The target was universal stress protein YxiE from Bacillota.

Target sequence: MLCSKILVAYDGSDLSERSLEKAIEIAQMNAAIEMDILYTVDIPRTPYIVEDAFNSMQASMHQHGDDILAEAKAKLSSIENTFRFFKTEGQASQVILEHAEQHGCDLIVMGSRGLSGVKELLGSVSHHVVQYSSIPVFIVK

Starting binder sequence: DKRKKKIKIIEKQLSSSFKSKLKLLFSSPNVLLFRAKDKKGKRVFVLVVLNDNGNPVKMQITSNFTKAVKKVFKVMASDYGEDFDIDFDD

The two are predicted to dock like this:
């Protein structure tokens, strides 16, 4: 086994659920393997100023992230491995890469973009992570 | 008040189409965003576009939260003439 700390990119989608399941399978090979479960709050680039509606949407995006991480936590409750949960604002691919470096992760597990009606291309987030990661990236389809 | 009552009416009218009650995530003068479970139990997001009288004129459903949020921002921006085109076609 060639990893000790797995970073799982998780957003509650069906694909990220499969990614979490695969990461659990890897982690269960050795109880010493740790997992960081990361949700990224990706706020649109052109926000409007002075709007209570914009601030309310930002709060809702953060609450959604909290709800998603709580669901992941429930799924991990019976697993002996150590796991930690993170919610981080920013562009998803950059947040993932920075987290892996800052927290000493040695494997990234994430889903490819949905491929329905599309060639087997990676989504923009997974493509960027694969291109710039200095550690192995396990892409789940 | 009148706005909250109108939102409750919309929520009630939509609830029969879903397995769960709709949870209001966001409201503005021209758009509502709800979270629900579809008839298969899958988490979905329901965007409702409102006219100037606060009545529904368009509805969209997606299971992708990021797309739902981007669409909400695009709908809010439509009155300003700005294009909020990021990662998906609306």
């Amino acid at each position: 086994m060639l990893c000790s700390k797995i970073l799982v990119a998780y957003d509650g989608s069906d694909l990220s659920e499969r990614s979490l399941e695969k990461a659990i399978e890897i982690a269960q090979m050795n109880a010493a393997i740790e997992m960081d479960i990361l949700y990224t709050v990706d706020i649109p680039r052109t926000p409007y100023i002075v709007e209570d509606a914009f601030n309310s949407m930002q709060a809702s995006m953060h609450q959604h992230g909290d709800d998603i991480l709580a669901e992941a936590k429930a799924k991990l409750s019976s697993i002996e491995n150590t796991f930690r949960f993170f919610k981080t604002e920013g562009q998803a691919s950059q947040v993932i890469l920075e987290h892996a470096e800052q927290h000493g992760c040695d494997l990234i597990v994430m889903g490819s973009r949905g491929l329905s009606g599309v060639k087997e291309l990676l989504g923009s987030v997974s493509h960027h992570v694969v291109q710039y990661s200095s550690i192995p990236v396990f892409i789940v389809k | 008040d009148k706005r909250k009552k109108k939102i409750k009416i919309i929520e009630k009218q939509l609830s029969s189409s879903f397995k769960s009650k709709l949870k209001l995530l966001f409201s503005s003068p021209n758009v509502l965003l709800f979270r629900a479970k579809d008839k298969k139990g899958k988490r979905v997001f329901v965007l409702v576009v409102l006219n100037d009288n606060g009545n529904p004129v368009k509805m969209q459903i997606t299971s992708n939260f990021t797309k739902a949020v981007k669409k909400v921002f695009k709908v809010m921006a439509s009155d300003y003439g700005e294009d909020f085109d990021i990662d998906f076609d609306d």

All structures and effects reported here were computed by a predictive model rather than measured, and real binding may differ.

## Variant 1

The mutation p.Phe73His, in helix 2 of the binder, was predicted to be deleterious. It replaced a hydrophobic ring with a smaller, more polar one. Neither this variant nor the starting design, which served as the baseline, could be placed reliably on the target, so contacts offered no explanation.

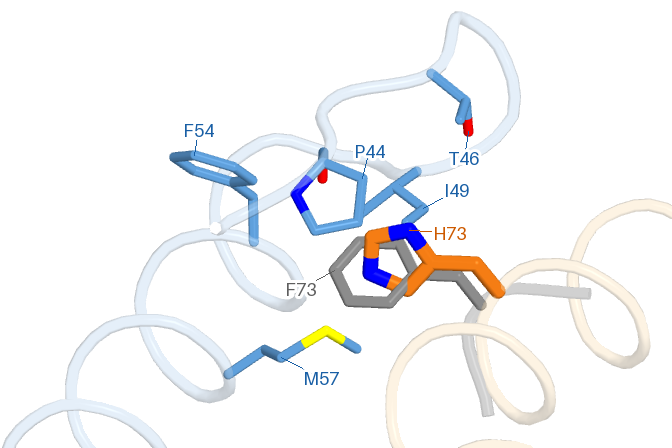
Binder mutation p.Phe73His is shown with target Pro44, Phe54 and Met57, with the old side chain gray, the new one orange and target residues blue. Each close-up shows one of several predicted models, with close polar atoms joined by dashes; the text goes by what most predictions agree on, which may be fewer bonds.

## Variant 2

The pair p.Phe26Leu + p.Phe45Leu, in binder strands 1 and 3, came out behind in the prediction. Both positions stayed hydrophobic but lost their aromatic rings. The binding mode remained undefined, and the decline could not be assigned to either mutation.

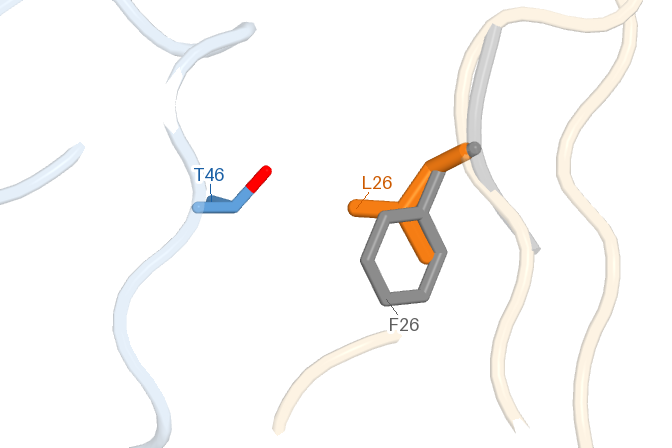
The p.Phe26Leu site is shown with target Thr46, with the old binder superposed on the new pose.

## Variant 3

In strand 1, p.Leu25Met was predicted to boost binding greatly. The binder, previously without a reliable placement, now adopted a defined one, in which Met25 formed a backbone hydrogen bond to target Ser60 and lay against target His64. A backbone bond does not require methionine, so the flexible, unbranched side chain may have helped by letting the strand settle against the target helix. This variant became the baseline.

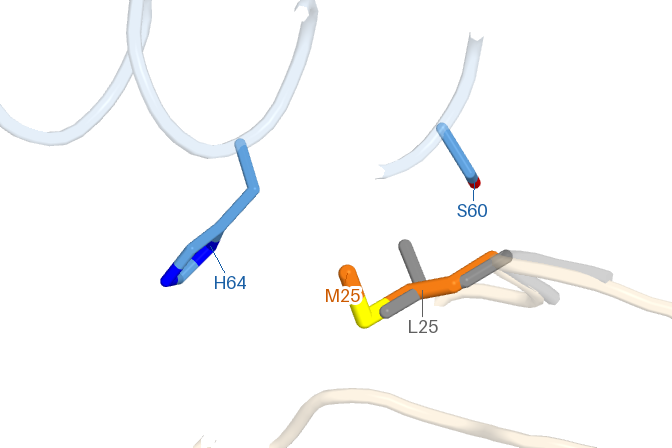
Binder mutation p.Leu25Met is shown with target Ser60 and His64.

## Variant 4

The calculation strongly disfavored p.Lys23Arg + p.Phe26Met, both in strand 1. In the baseline, binder Lys23 had no consistent partner, whereas Phe26 rested on target Ala53, Ser56 and Met57. The variant no longer docked convincingly. Removal of the ring from that helical surface seemed the likelier cause, although the two mutations were not separated.

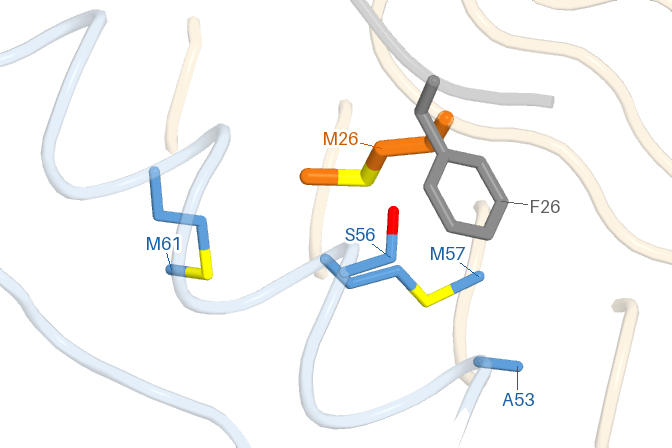
The p.Phe26Met site is shown with target Ala53, Ser56, Met57 and Met61.

## Variant 5

With p.Phe45Asp in strand 3, predicted binding was much weaker. Binder Phe45 had packed against target His64, and after the mutation the complex had no dependable arrangement. A short, charged aspartate probably could not replace the broad ring surface, and would be costly to shield from water.

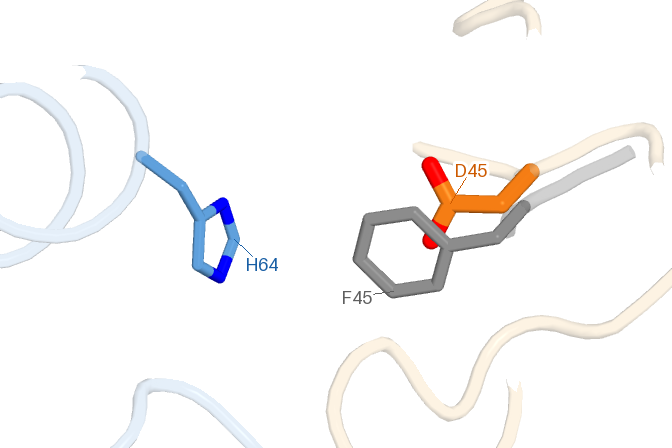
Binder mutation p.Phe45Asp is shown with target His64.

## Variant 6

The helix 2 pair p.Val69Asp + p.Phe73Tyr was predicted to diminish binding. Binder Val69 had contacted target Pro44, Met57 and Met61, while Phe73 had covered target Pro44, Thr46, Phe54 and Met57.

The variant docked differently. Its Asp69 lay against target Met1 and Leu2 and hydrogen-bonded to the backbone of Leu2 and Cys3, and its Tyr73 only grazed target Leu2 and Pro136. The added charge and polarity presumably suited the original, largely hydrophobic patch poorly, though the share of each mutation was unresolved.

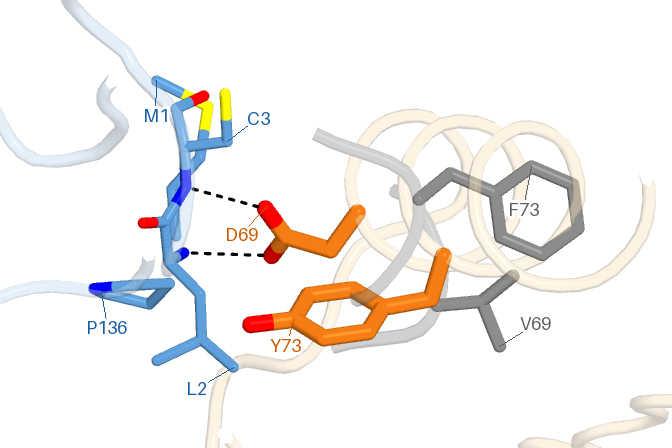
Mutations p.Val69Asp + p.Phe73Tyr are shown with target Met1, Leu2, Cys3 and Pro136, with the old binder superposed on the new pose.

## Variant 7

Also in helix 2, p.Met76Leu came out far ahead in the prediction. Binder Met76 had contacted target Ile49, and Leu76 reached both Ile49 and Ala53. Elsewhere on the helix, binder Val72 gained contact with target Met57, and binder Phe73 with target Met61. The compact, branched leucine may have seated the whole helix more snugly on this nonpolar surface. The mutation joined p.Leu25Met in the baseline.

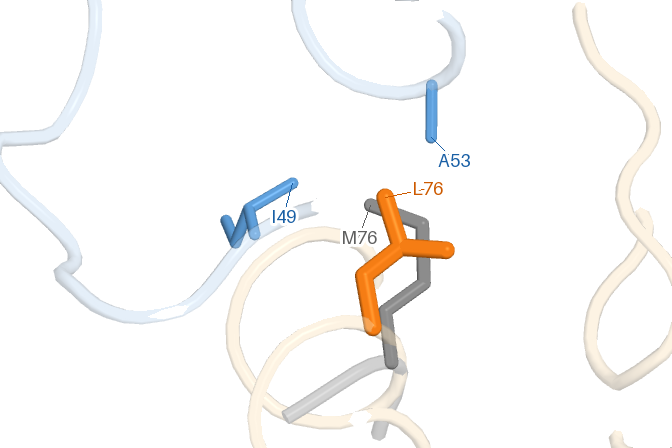
Binder mutation p.Met76Leu is shown with target Ile49 and Ala53.

## Variant 8

On its own, p.Phe26Leu in strand 1 was predicted to be highly deleterious. Binder Phe26 had spanned target Ala53, Ser56 and Met57, of which leucine retained only Met57. The contact between binder Phe73 and target Met61 also disappeared. Hydrophobicity alone appeared insufficient here, with the broader ring needed to cover a full turn of the target helix.

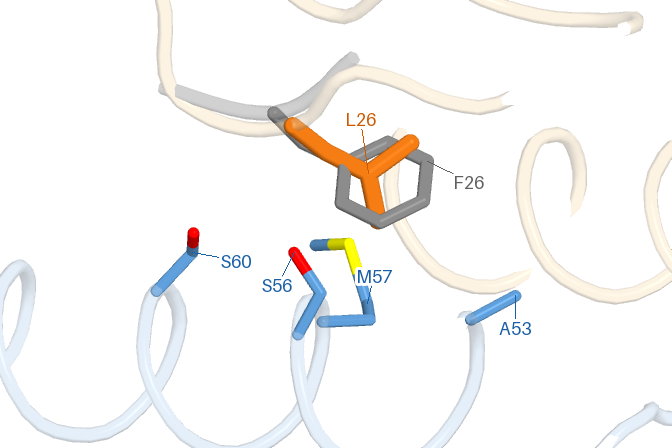
The p.Phe26Leu site is shown with target Ala53, Ser56, Met57 and Ser60.

## Variant 9

The combination p.Gln60Asn + p.Phe65Tyr, in strand 4 and helix 2, was predicted to be beneficial. Binder position 60 made no lasting target contact with either side chain. Binder Phe65 had touched target Met61 and His64, whereas Tyr65 kept only His64. These contacts did not explain the gain, and neither mutation could be credited individually. Both were carried into the baseline.

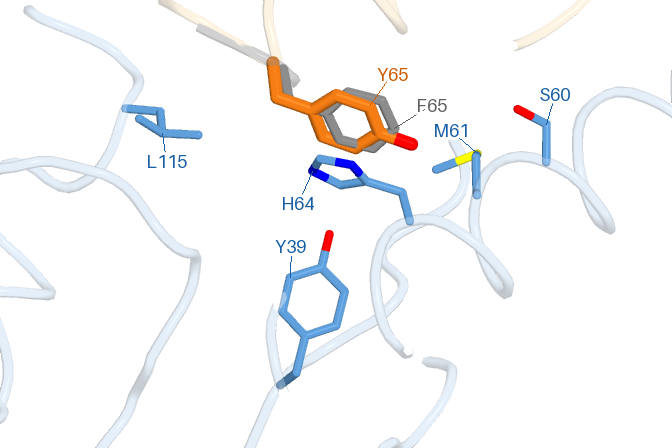
The p.Phe65Tyr site is shown with target Tyr39, Ser60, Met61, His64 and Leu115.

## Variant 10

Predicted binding was essentially unchanged by p.Phe45Tyr + p.Lys71Leu, in strand 3 and helix 2. Binder Tyr45 preserved the packing against target His64 and added a hydrogen bond to it, while position 71 had no regular partner before or after. Keeping an aromatic ring at position 45 seemed to matter more than adding a polar group. The pair was not retained.

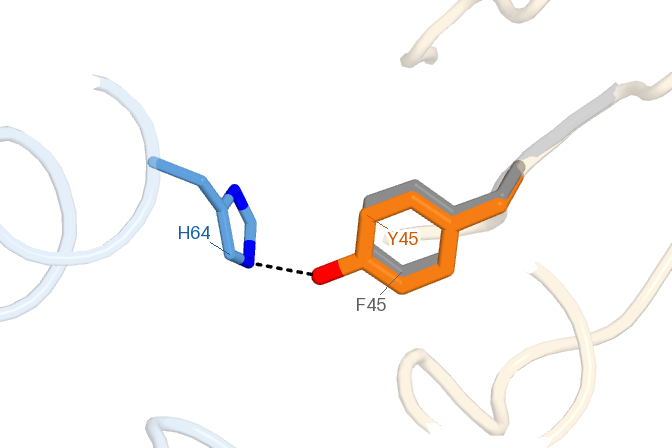
The p.Phe45Tyr site is shown with target His64.

## Variant 11

The strand 1 mutation p.Lys23His was predicted to be neutral. In the current baseline, binder Lys23 formed a salt bridge with target Asp67, whereas the shorter, mostly uncharged histidine made no persistent contact. The bridge apparently contributed little, as is common for ion pairs exposed to water. The baseline kept lysine.

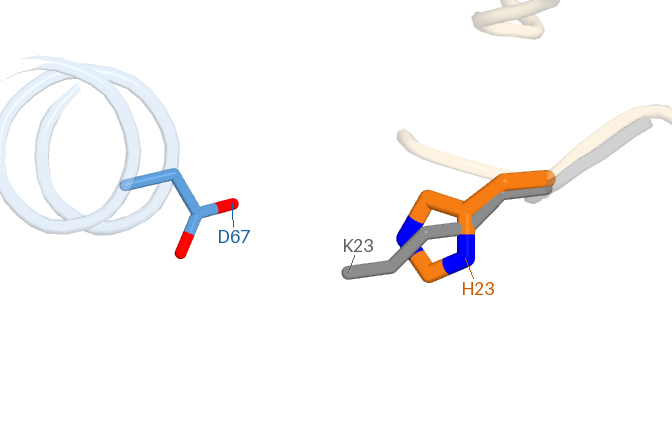
Binder mutation p.Lys23His is shown with target Asp67.

## Variant 12

In the same strand, p.Phe26Ile came out far behind in the prediction. Binder Phe26 had lain across target Ser56 and Met57, but isoleucine reached only Met57. Binder Arg43 lost its hydrogen bond to the backbone of target Gly12, binder Val69 lost target Met57, and binder Leu76 exchanged target Ala53 for Met57. As with leucine, a smaller aliphatic side chain seemed to disturb the fit well beyond its own position.

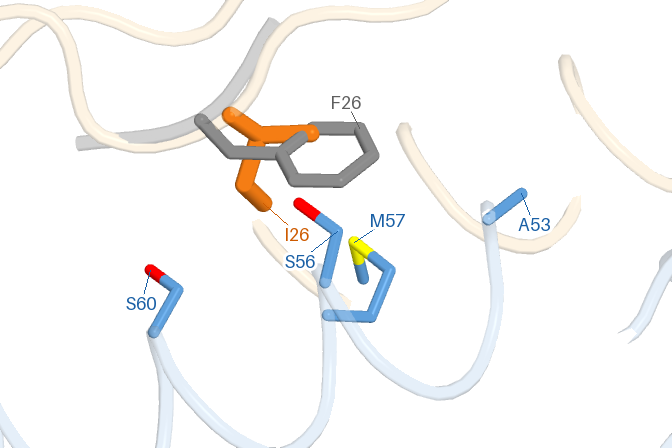
The p.Phe26Ile site is shown with target Ala53, Ser56, Met57 and Ser60.

## Variant 13

Introducing p.Phe45Lys into strand 3 was predicted to diminish binding sharply. The ring that had rested on target His64 was gone, and the binder could no longer be positioned with confidence. Charges of both signs had now given this result while tyrosine was tolerated, suggesting a need for an uncharged, probably aromatic surface.

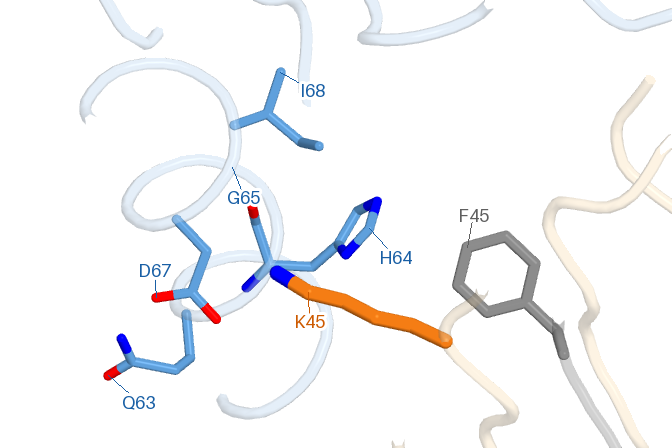
Mutation p.Phe45Lys is shown with target Gln63, His64, Asp67 and Ile68, with the variant superposed on the earlier design's pose.

## Variant 14

The helix 2 mutation p.Asp79Glu finished about level with the baseline in the calculation. Neither side chain engaged the target consistently, so lengthening it while conserving the charge presumably had little to act on. It was not adopted.

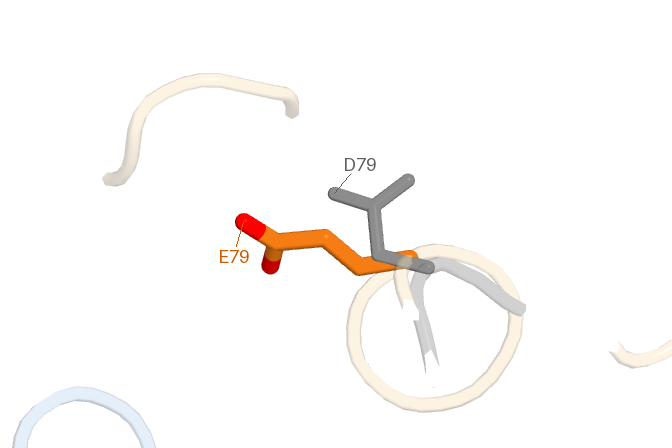
Binder mutation p.Asp79Glu is shown, with no target residue near enough to draw.

## Variant 15

Together, p.Thr66Gln + p.Lys70Asn in helix 2 were predicted to be neutral. Binder Thr66 had only brushed target Leu115, and the longer Gln66 formed a hydrogen bond to the backbone of target Asp42. Binder position 70 stayed in marginal contact with target Pro44. The new bond brought no evident net benefit, and the baseline stood.

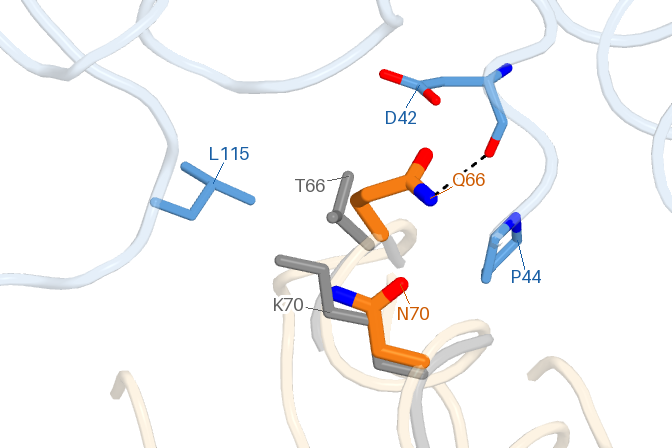
Mutations p.Thr66Gln + p.Lys70Asn are shown with target Asp42, Pro44 and Leu115.

## Variant 16

Taken alone, p.Thr66Gln left predicted binding about the same. The faint contact with target Leu115 again gave way to a hydrogen bond with the backbone of target Asp42. The cost of ordering and desolvating a flexible glutamine may have offset that bond. Threonine was kept.

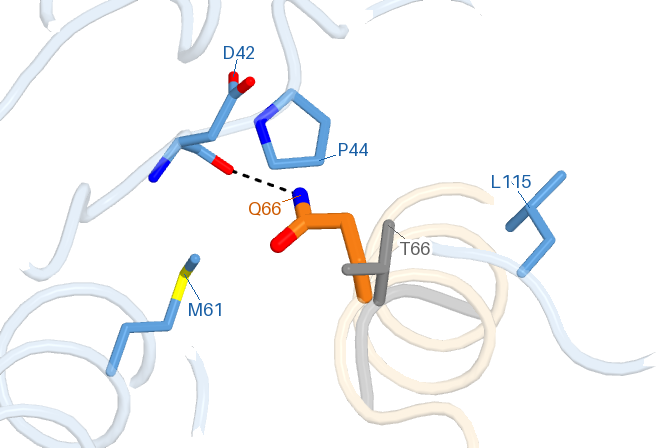
Binder mutation p.Thr66Gln is shown with target Asp42, Pro44, Met61 and Leu115.

## Variant 17

The calculation neither favored nor disfavored p.Lys74Leu in helix 2. Binder Lys74 had no stable target partner, and leucine merely skimmed target Thr46. The position probably lay too far toward the rim for a hydrophobic side chain to be usefully buried. The baseline was unchanged.

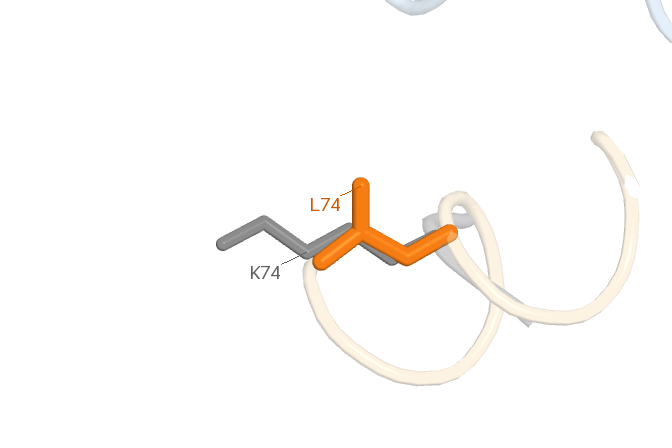
Binder mutation p.Lys74Leu is shown, with no target residue within drawing range.

## Variant 18

As a single mutation, p.Lys70Asn made no appreciable difference to predicted binding. Both side chains made only glancing contact with target Pro44, suggesting that neither the length nor the charge of lysine mattered much at this point on helix 2. It was not carried forward.

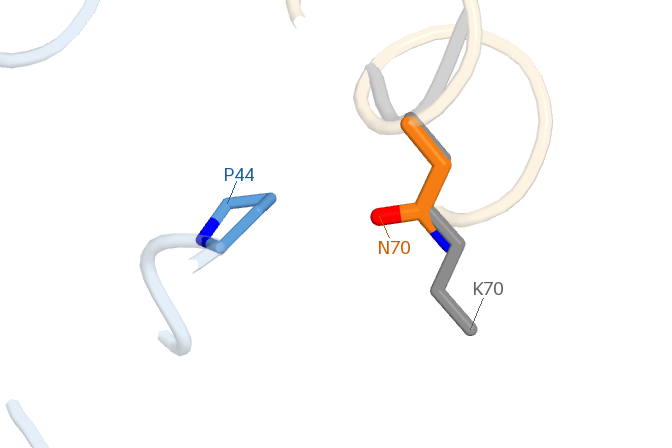
Binder mutation p.Lys70Asn is shown with target Pro44.

## Final design and target preferences

The best design was variant 9, carrying p.Leu25Met + p.Gln60Asn + p.Phe65Tyr + p.Met76Leu. It came out far ahead of the starting design in the prediction, and its interface was modelled with confidence.

Final binder sequence: DKRKKKIKIIEKQLSSSFKSKLKLMFSSPNVLLFRAKDKKGKRVFVLVVLNDNGNPVKMNITSNYTKAVKKVFKVLASDYGEDFDIDFDD

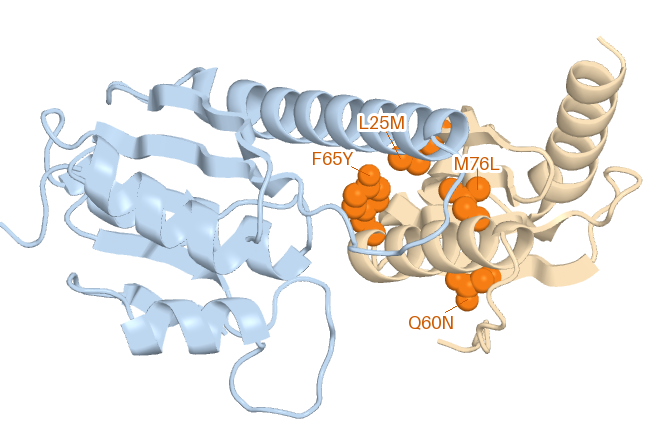
The final complex is shown with the target pale blue, the binder pale orange and the side chains that differ from the start as orange spheres.

The predictions favored a hydrophobic helix face against the target surface around Met57 and the loop from Ile43 to Ile49. Binder Val69, Val72 and Phe73 converged on target Met57, with Phe73 also reaching target Ile43, Pro44, Thr46, Ile49, Phe54 and Met61. At binder position 76, leucine was preferred to methionine beside target Ile49 and Ala53.

On the binder strands, the calculation favored methionine at position 25, with its backbone bond to target Ser60, phenylalanine at 26 over target Ser56 and Met57, and an aromatic ring at 45. That ring joined binder Met25 and Tyr65 around target His64.

Salt bridges linked binder Lys23 and Arg35 to target Asp67, binder Lys42 to target Asp14, and binder Arg43 to target Glu71. Only the Lys23 bridge was probed, and it appeared dispensable. Extra hydrogen bonds from binder positions 45 and 66 brought no evident predicted gain. The predictions argued for preserving the nonpolar core and avoiding aliphatic replacements for binder Phe26, either charge at position 45, and the joint introduction of charge and polarity at positions 69 and 73.